Target, a four-helix bundle protein from Bacteroidota: MDDFEEIRSLLMEPAKEYGEGRTSSREFAIELKRRTKEAAIRLVNFMERTGKSPALSVVRYQLLKSGTSVAANYRAACRARSKKEWYAKMCIVVEECDETVFWLEVLMESEIRVNETEVRVLGKEYQTLLQIFAKARATAKV

Starting design, a 64-residue minibinder: SEQARLESLLRASERVLDYAIRAANGQPVPDDPNLEPFGGLTADQRDILTMFIEMLQRKLAAMQ

The site was almost entirely helical. The target's Phe4, Ile7, Leu10, Leu11, Phe28 and Ile132 formed a hydrophobic surface, bordered by polar residues including Asp3, Glu27, Glu31, Arg35, Gln131 and Lys135. The binder covered it with two helices and their connecting loop. All structures and effects here were computed, not measured. Changes were made only to the binder, and each variant was compared with the template, the best design up to that point.

Following F38M and F52D, the target was predicted to be bound worse than by the starting design. No reliable pose emerged. Loop residue Phe38 had rested on the target's Phe4, Ile7, Arg8 and Met12, and Phe52 of helix 2 on its Leu10 and Ser24. Losing both rings and putting a charge beside a leucine were plausible costs, though they could not be separated.

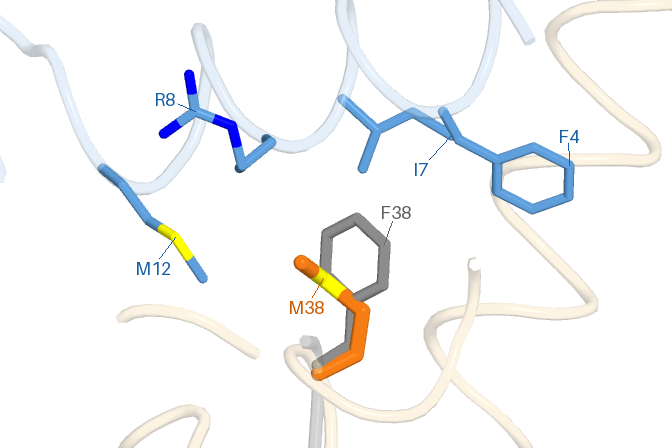
F38M laid onto the template's pose by the target's Phe4, Ile7, Arg8 and Met12, with the old side chain gray, the new one orange and target residues blue. Only one of the repeated predictions is pictured each time, with dashes for its possible hydrogen bonds; the text counts only contacts that most of the models share.

The Q3R and E36R variant was classed as enhancing predicted affinity, and became the template. Neither position, in helix 1 and the loop respectively, touched the target steadily before or after. The binder became less negative, but the contacts did not explain the gain.

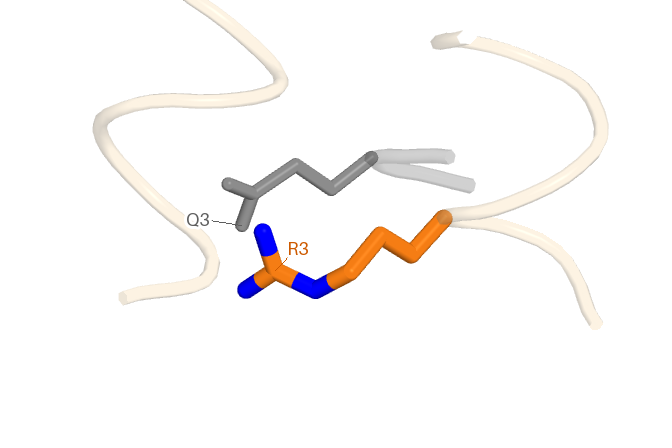
Q3R, with no target residue near enough to draw.

With D47A, the modelled interaction was greatly reinforced, and the change was kept. Asp47 in helix 2 had formed a salt bridge with the target's Lys135. Alanine packed against the target's Gln131 instead, while the binder's Gln45 gained contact with Lys135. A small, helix-favoring side chain was apparently worth more here than the ion pair.

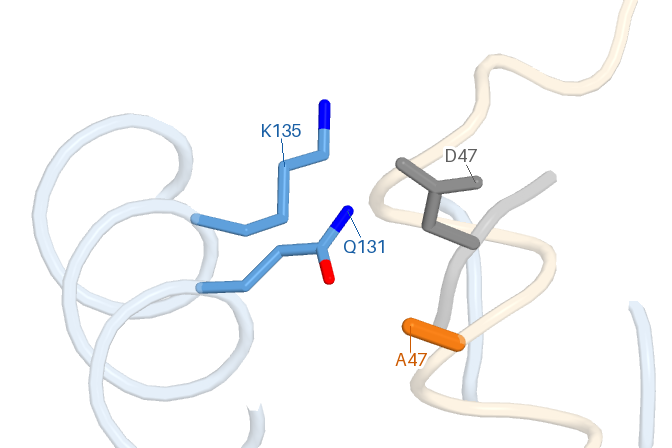
D47A beside the target's Gln131 and Lys135.

E14R with I48R sent predicted binding sharply downward. The variant had no dependable pose. Glu14 in helix 1 had made no steady contact, whereas Ile48 in helix 2 had nestled among the target's Leu10, Leu11, Phe28, Ile132 and Lys135. A positive charge in that largely hydrophobic pocket was the likelier problem.

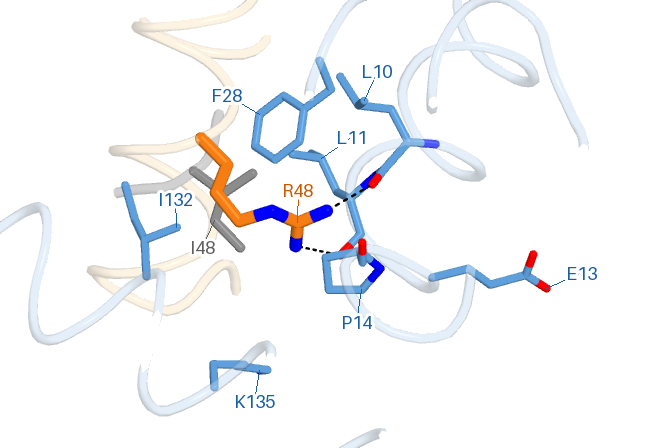
I48R among the target's Leu10, Leu11, Glu13, Pro14, Phe28, Ile132 and Lys135.

The variant carrying N34E, D44E and A47F was expected to associate far less readily than the template. Loop position 34 still touched the target's Phe4, but position 44, early in helix 2, lost its hydrogen bond to the target's Gln131. The binder shifted, bringing Phe47 against a different target patch that included Tyr74, Trp86 and Phe133, and its Arg5 lost a salt bridge to the target's Glu27. The ring may have been too bulky for the original seat.

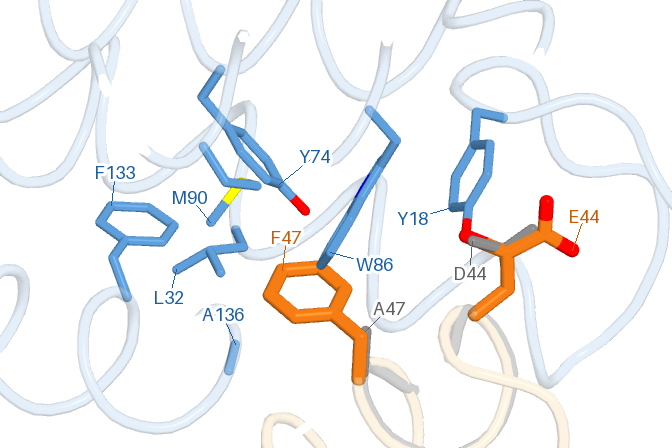
A47F and D44E, with the old binder laid onto the new pose, near target residues including Tyr74, Trp86, Met90 and Phe133.

Under Q45F and R58A, computed target engagement was greatly reduced. The model could not place the binder with confidence. In helix 2, Gln45 had hydrogen-bonded to the backbone of the target's Leu11, and Arg58 had paired with its Glu31. Neither replacement side chain could supply those polar interactions.

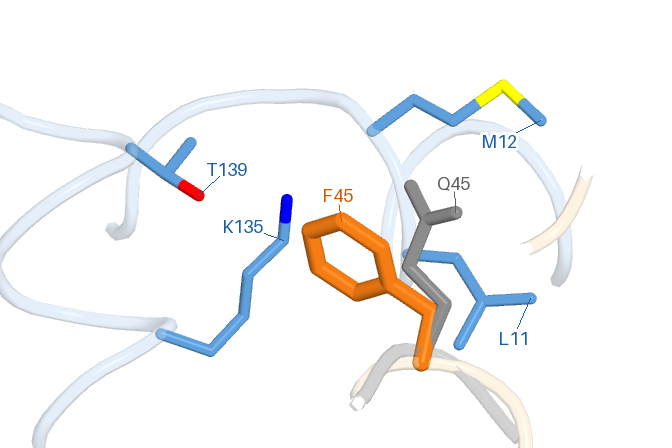
Q45F laid onto the template's pose, near the target's Leu11, Met12, Lys135 and Thr139.

After S13A and K59Y, the target was predicted to be held far more weakly. No convincing pose was found. Ser13 in helix 1 had only grazed the target's Ile7, but Lys59 in helix 2 had formed a salt bridge with its Glu27, making the lost charge the stronger suspect.

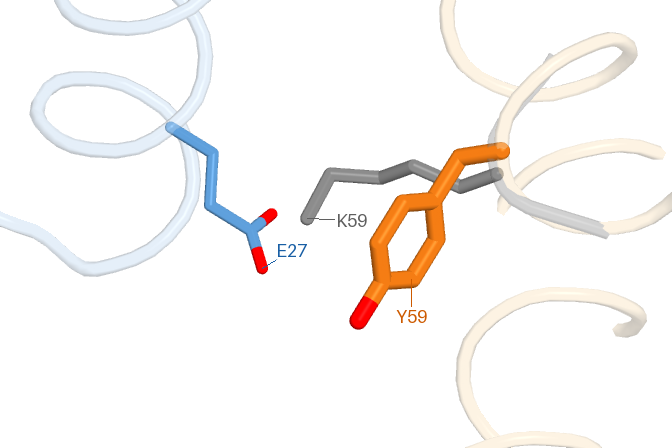
K59Y laid onto the template's pose, beside the target's Glu27.

S13N with I48L was classed as strongly reducing predicted affinity. The binder's placement became uncertain. Leucine preserved the hydrophobicity of Ile48 but moved its branch point, so the pocket by the target's Leu11 and Phe28 may have been sensitive to shape. A larger residue at position 13, near the target's Ile7, could also have contributed.

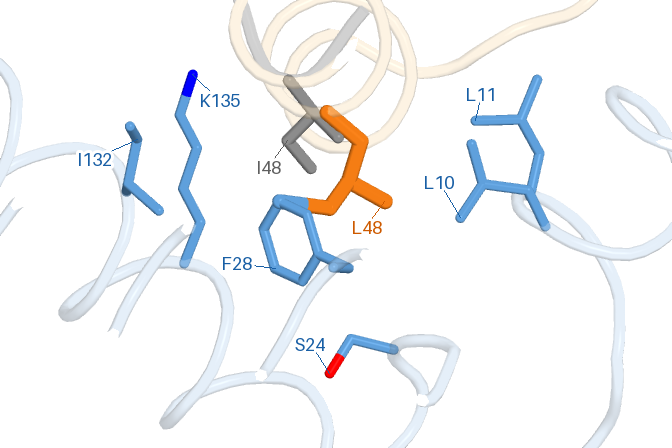
I48L among the target's Leu10, Leu11, Ser24, Phe28, Ile132 and Lys135.

D44L badly undermined the modelled interaction. Leucine packed on the target's Gln131 and Ile132 but could not reproduce the hydrogen bond from Asp44 to Gln131. The binder's Arg5 also lost the target's Glu27, and its Phe52 lost the target's Phe28. Asp44 seemed to help seat the whole binder.

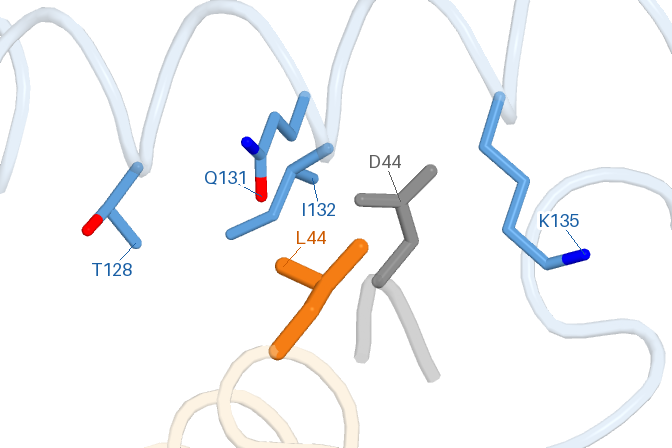
D44L near the target's Thr128, Gln131, Ile132 and Lys135.

For N34K, A47E and I48Y together, predicted binding fell steeply. Lys34 still met the target's Phe4 and Tyr48 kept the neighbors of Ile48, but Glu47 only brushed the target's Thr128 and Gln131. The binder's Asp44 hydrogen bond and Arg5 salt bridge both disappeared. Extra bulk at 47 and 48 may have disturbed the fit of helix 2.

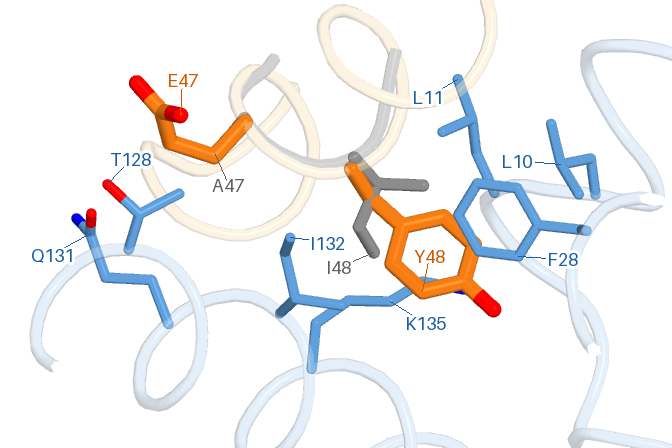
I48Y and A47E by the target's Leu10, Leu11, Phe28, Thr128, Gln131, Ile132 and Lys135.

The S8G and D44E variant was expected to bind much less readily. Ser8 in helix 1 had hydrogen-bonded to the target's Asp3, which glycine scarcely reached. The pose moved, and Glu44 lay against the target's Trp86 instead of Gln131. Polar anchors on both helices were gone, and glycine may also have loosened helix 1.

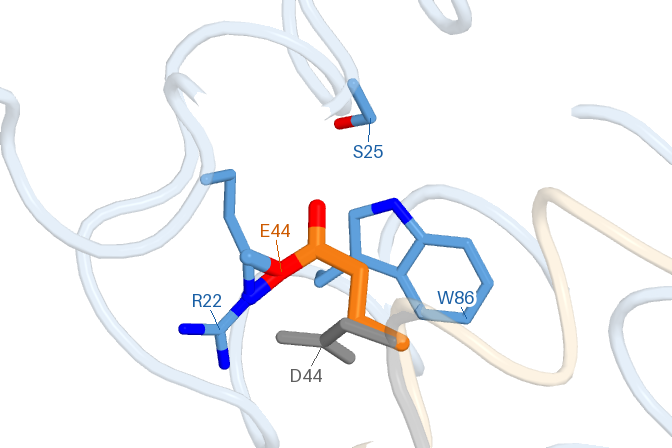
D44E, with the old binder laid onto the new pose, near the target's Arg22, Ser25 and Trp86.

With S8I, N34L and F52Q, computed engagement dropped far below the template's. No pose could be trusted. Isoleucine lacked the hydroxyl that had bonded to the target's Asp3, leucine replaced Asn34 beside its Phe4, and polar glutamine replaced the ring covering its Leu10, Ser24 and Phe28. The separate costs were unresolved.

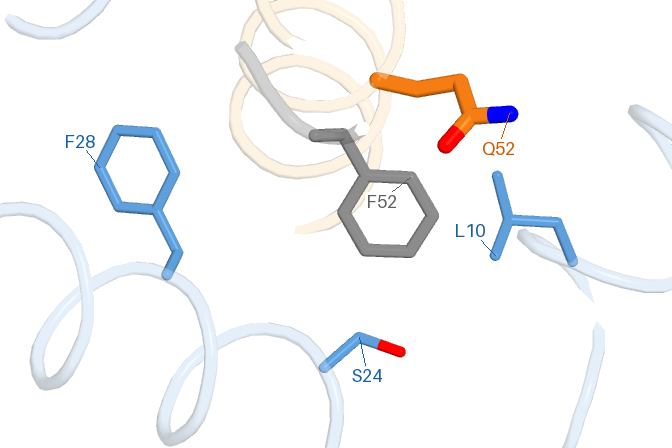
F52Q by the target's Leu10, Ser24 and Phe28.

Following D44Q, the target was predicted to be bound far worse. Glutamine stayed against the target's Gln131 and Lys135, but the hydrogen bond was lost, as were the binder's Arg5 salt bridge and the contact of its Phe38 with the target's Phe4. Polarity alone was apparently not enough at position 44.

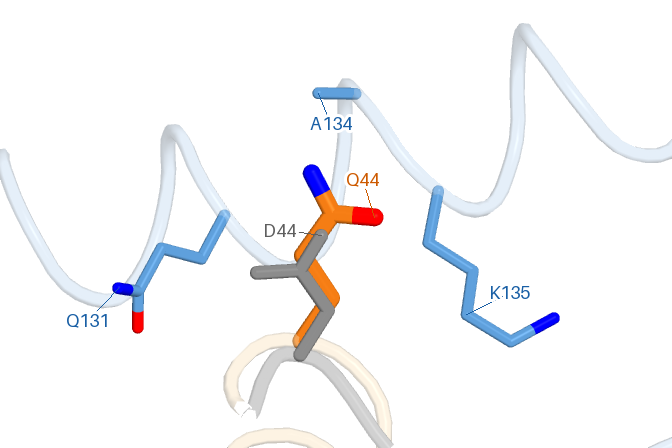
D44Q near the target's Gln131, Ala134 and Lys135.

L9F with A12L was classed as markedly lowering predicted affinity. The variant did not settle into a reliable pose. In helix 1, Leu9 had lain on the target's Asp3 and Ile7, and Ala12 on its Asp3 and Phe4. Enlarging both probably crowded a closely fitting helix face.

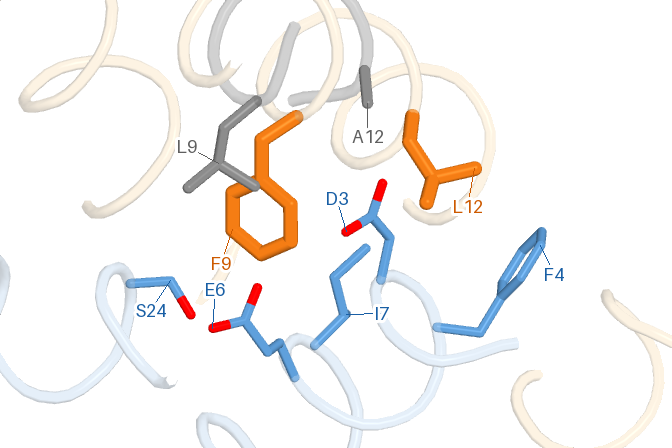
L9F and A12L by the target's Asp3, Phe4, Glu6, Ile7 and Ser24.

D44E on its own probably weakened the modelled interaction. Glutamate kept the charge and the packing on the target's Gln131 and Lys135, but not the hydrogen bond. Leucine, glutamine and glutamate had each lost that bond, suggesting that the short reach of aspartate mattered. This less certain loss, with no shift in pose, also suggested that D44E alone had not caused the earlier displacements.

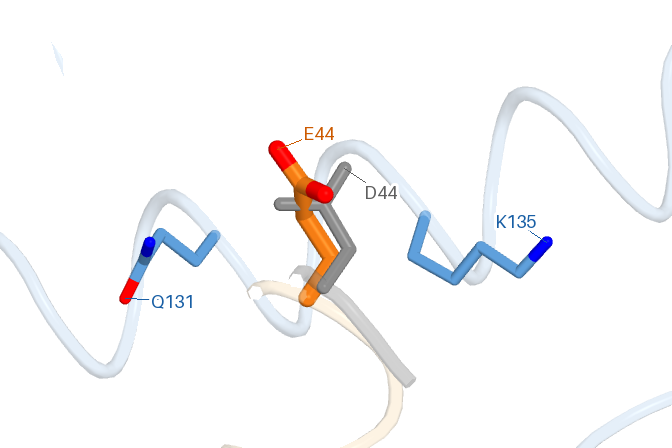
D44E beside the target's Gln131 and Lys135.

E14R, L41M and Q57E moved predicted binding sharply upward, and all three entered the template. Positions 14 and 57, in helices 1 and 2, had no steady target contact before or after, while Met41 in the loop packed on the target's Leu11 as leucine had. The binder's Ala43 gained a backbone hydrogen bond to the target's Gln131, and Ile48 reached the target's Pro14. In exchange, Gln45 lost its hydrogen bond, and Leu35 and Phe38 lost the target's Phe4 and Met12, respectively. Flexible methionine may have let the loop resettle, but no change could be credited alone. The tolerance of E14R here pointed further to I48R in their earlier pairing.

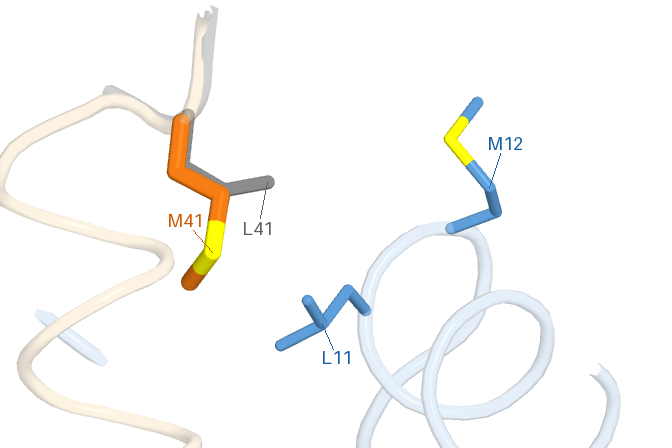
L41M by the target's Leu11 and Met12.

The L9M, N34F and M55H variant was expected to associate far less readily than the new template. Its pose was unresolved. Leu9 and Asn34 had covered the target's Asp3, Ile7 and Phe4, while Met55 in helix 2 had lain along its Glu27 and Glu31. Rigid rings at 34 and 55 may have fitted poorly, though none of the changes was tested singly.

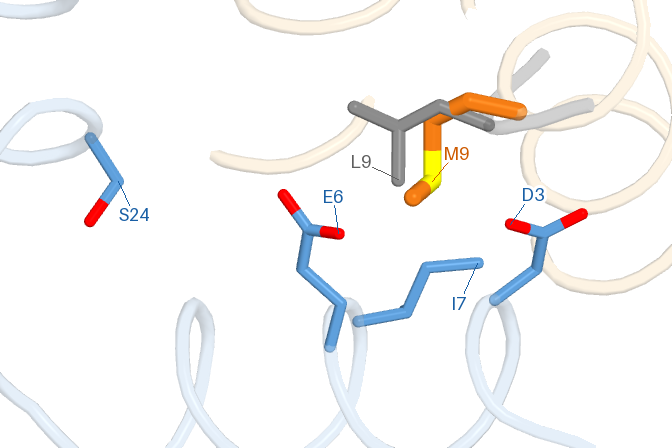
L9M near the target's Asp3, Glu6, Ile7 and Ser24.

K59Y alone greatly reduced computed engagement. The model again gave no dependable pose. Neutral tyrosine could not replace the salt bridge from Lys59 to the target's Glu27, which suggested that this charge was important and could account for the earlier result with S13A.

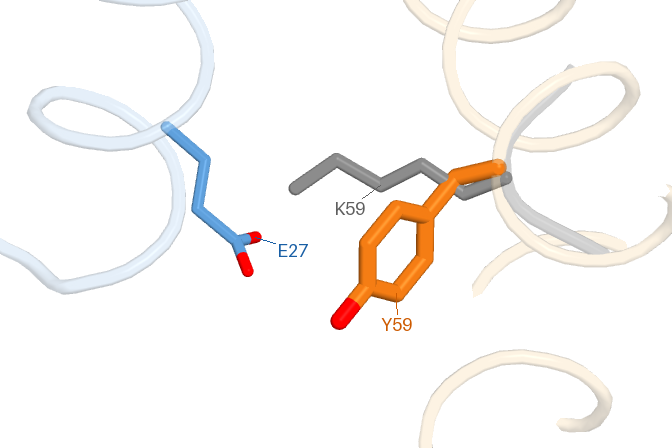
K59Y laid onto the template's pose, next to the target's Glu27.

The best design carried Q3R, E14R, E36R, L41M, D47A and Q57E. It was predicted to bind far better than the starting design, with a confidently modelled interface.

Final design: SERARLESLLRASRRVLDYAIRAANGQPVPDDPNLRPFGGMTADQRAILTMFIEMLERKLAAMQ

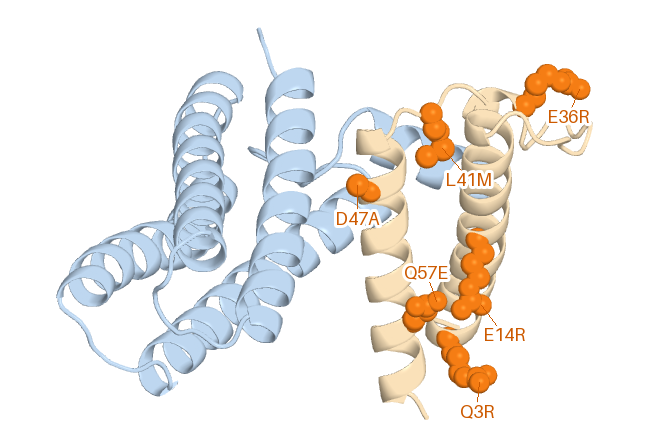
The final complex, with the target pale blue, the binder pale orange and side chains that differ from the start as orange spheres.

Overall, the predictions favored a closely fitted hydrophobic center. The binder's Ile48 filled the pocket around the target's Leu10, Leu11, Phe28 and Ile132, flanked by Met51 and Phe52. Its Leu9, Ala12, Val16 and Phe38 covered the target's Phe4 and Ile7, and Met41 met Leu11. Variants that put charge, polarity or a different shape at 48 or 52, or bulk at 9 and 12, all scored lower, though always with other changes present.

The single changes gave the firmest guidance, at the polar rim. The predictions favored a short aspartate at 44 to hydrogen-bond with the target's Gln131, a small alanine at 47 in preference to aspartate, and a positive lysine at 59 facing the target's Glu27. The binder's Arg5, Ser8, Glu54 and Arg58 completed that rim, meeting the target's Glu27, Asp3, Arg35 and Glu31, respectively. Longer side chains at 44, an aromatic ring in place of Lys59 and, less certainly, bulk at 47 were the changes to avoid there.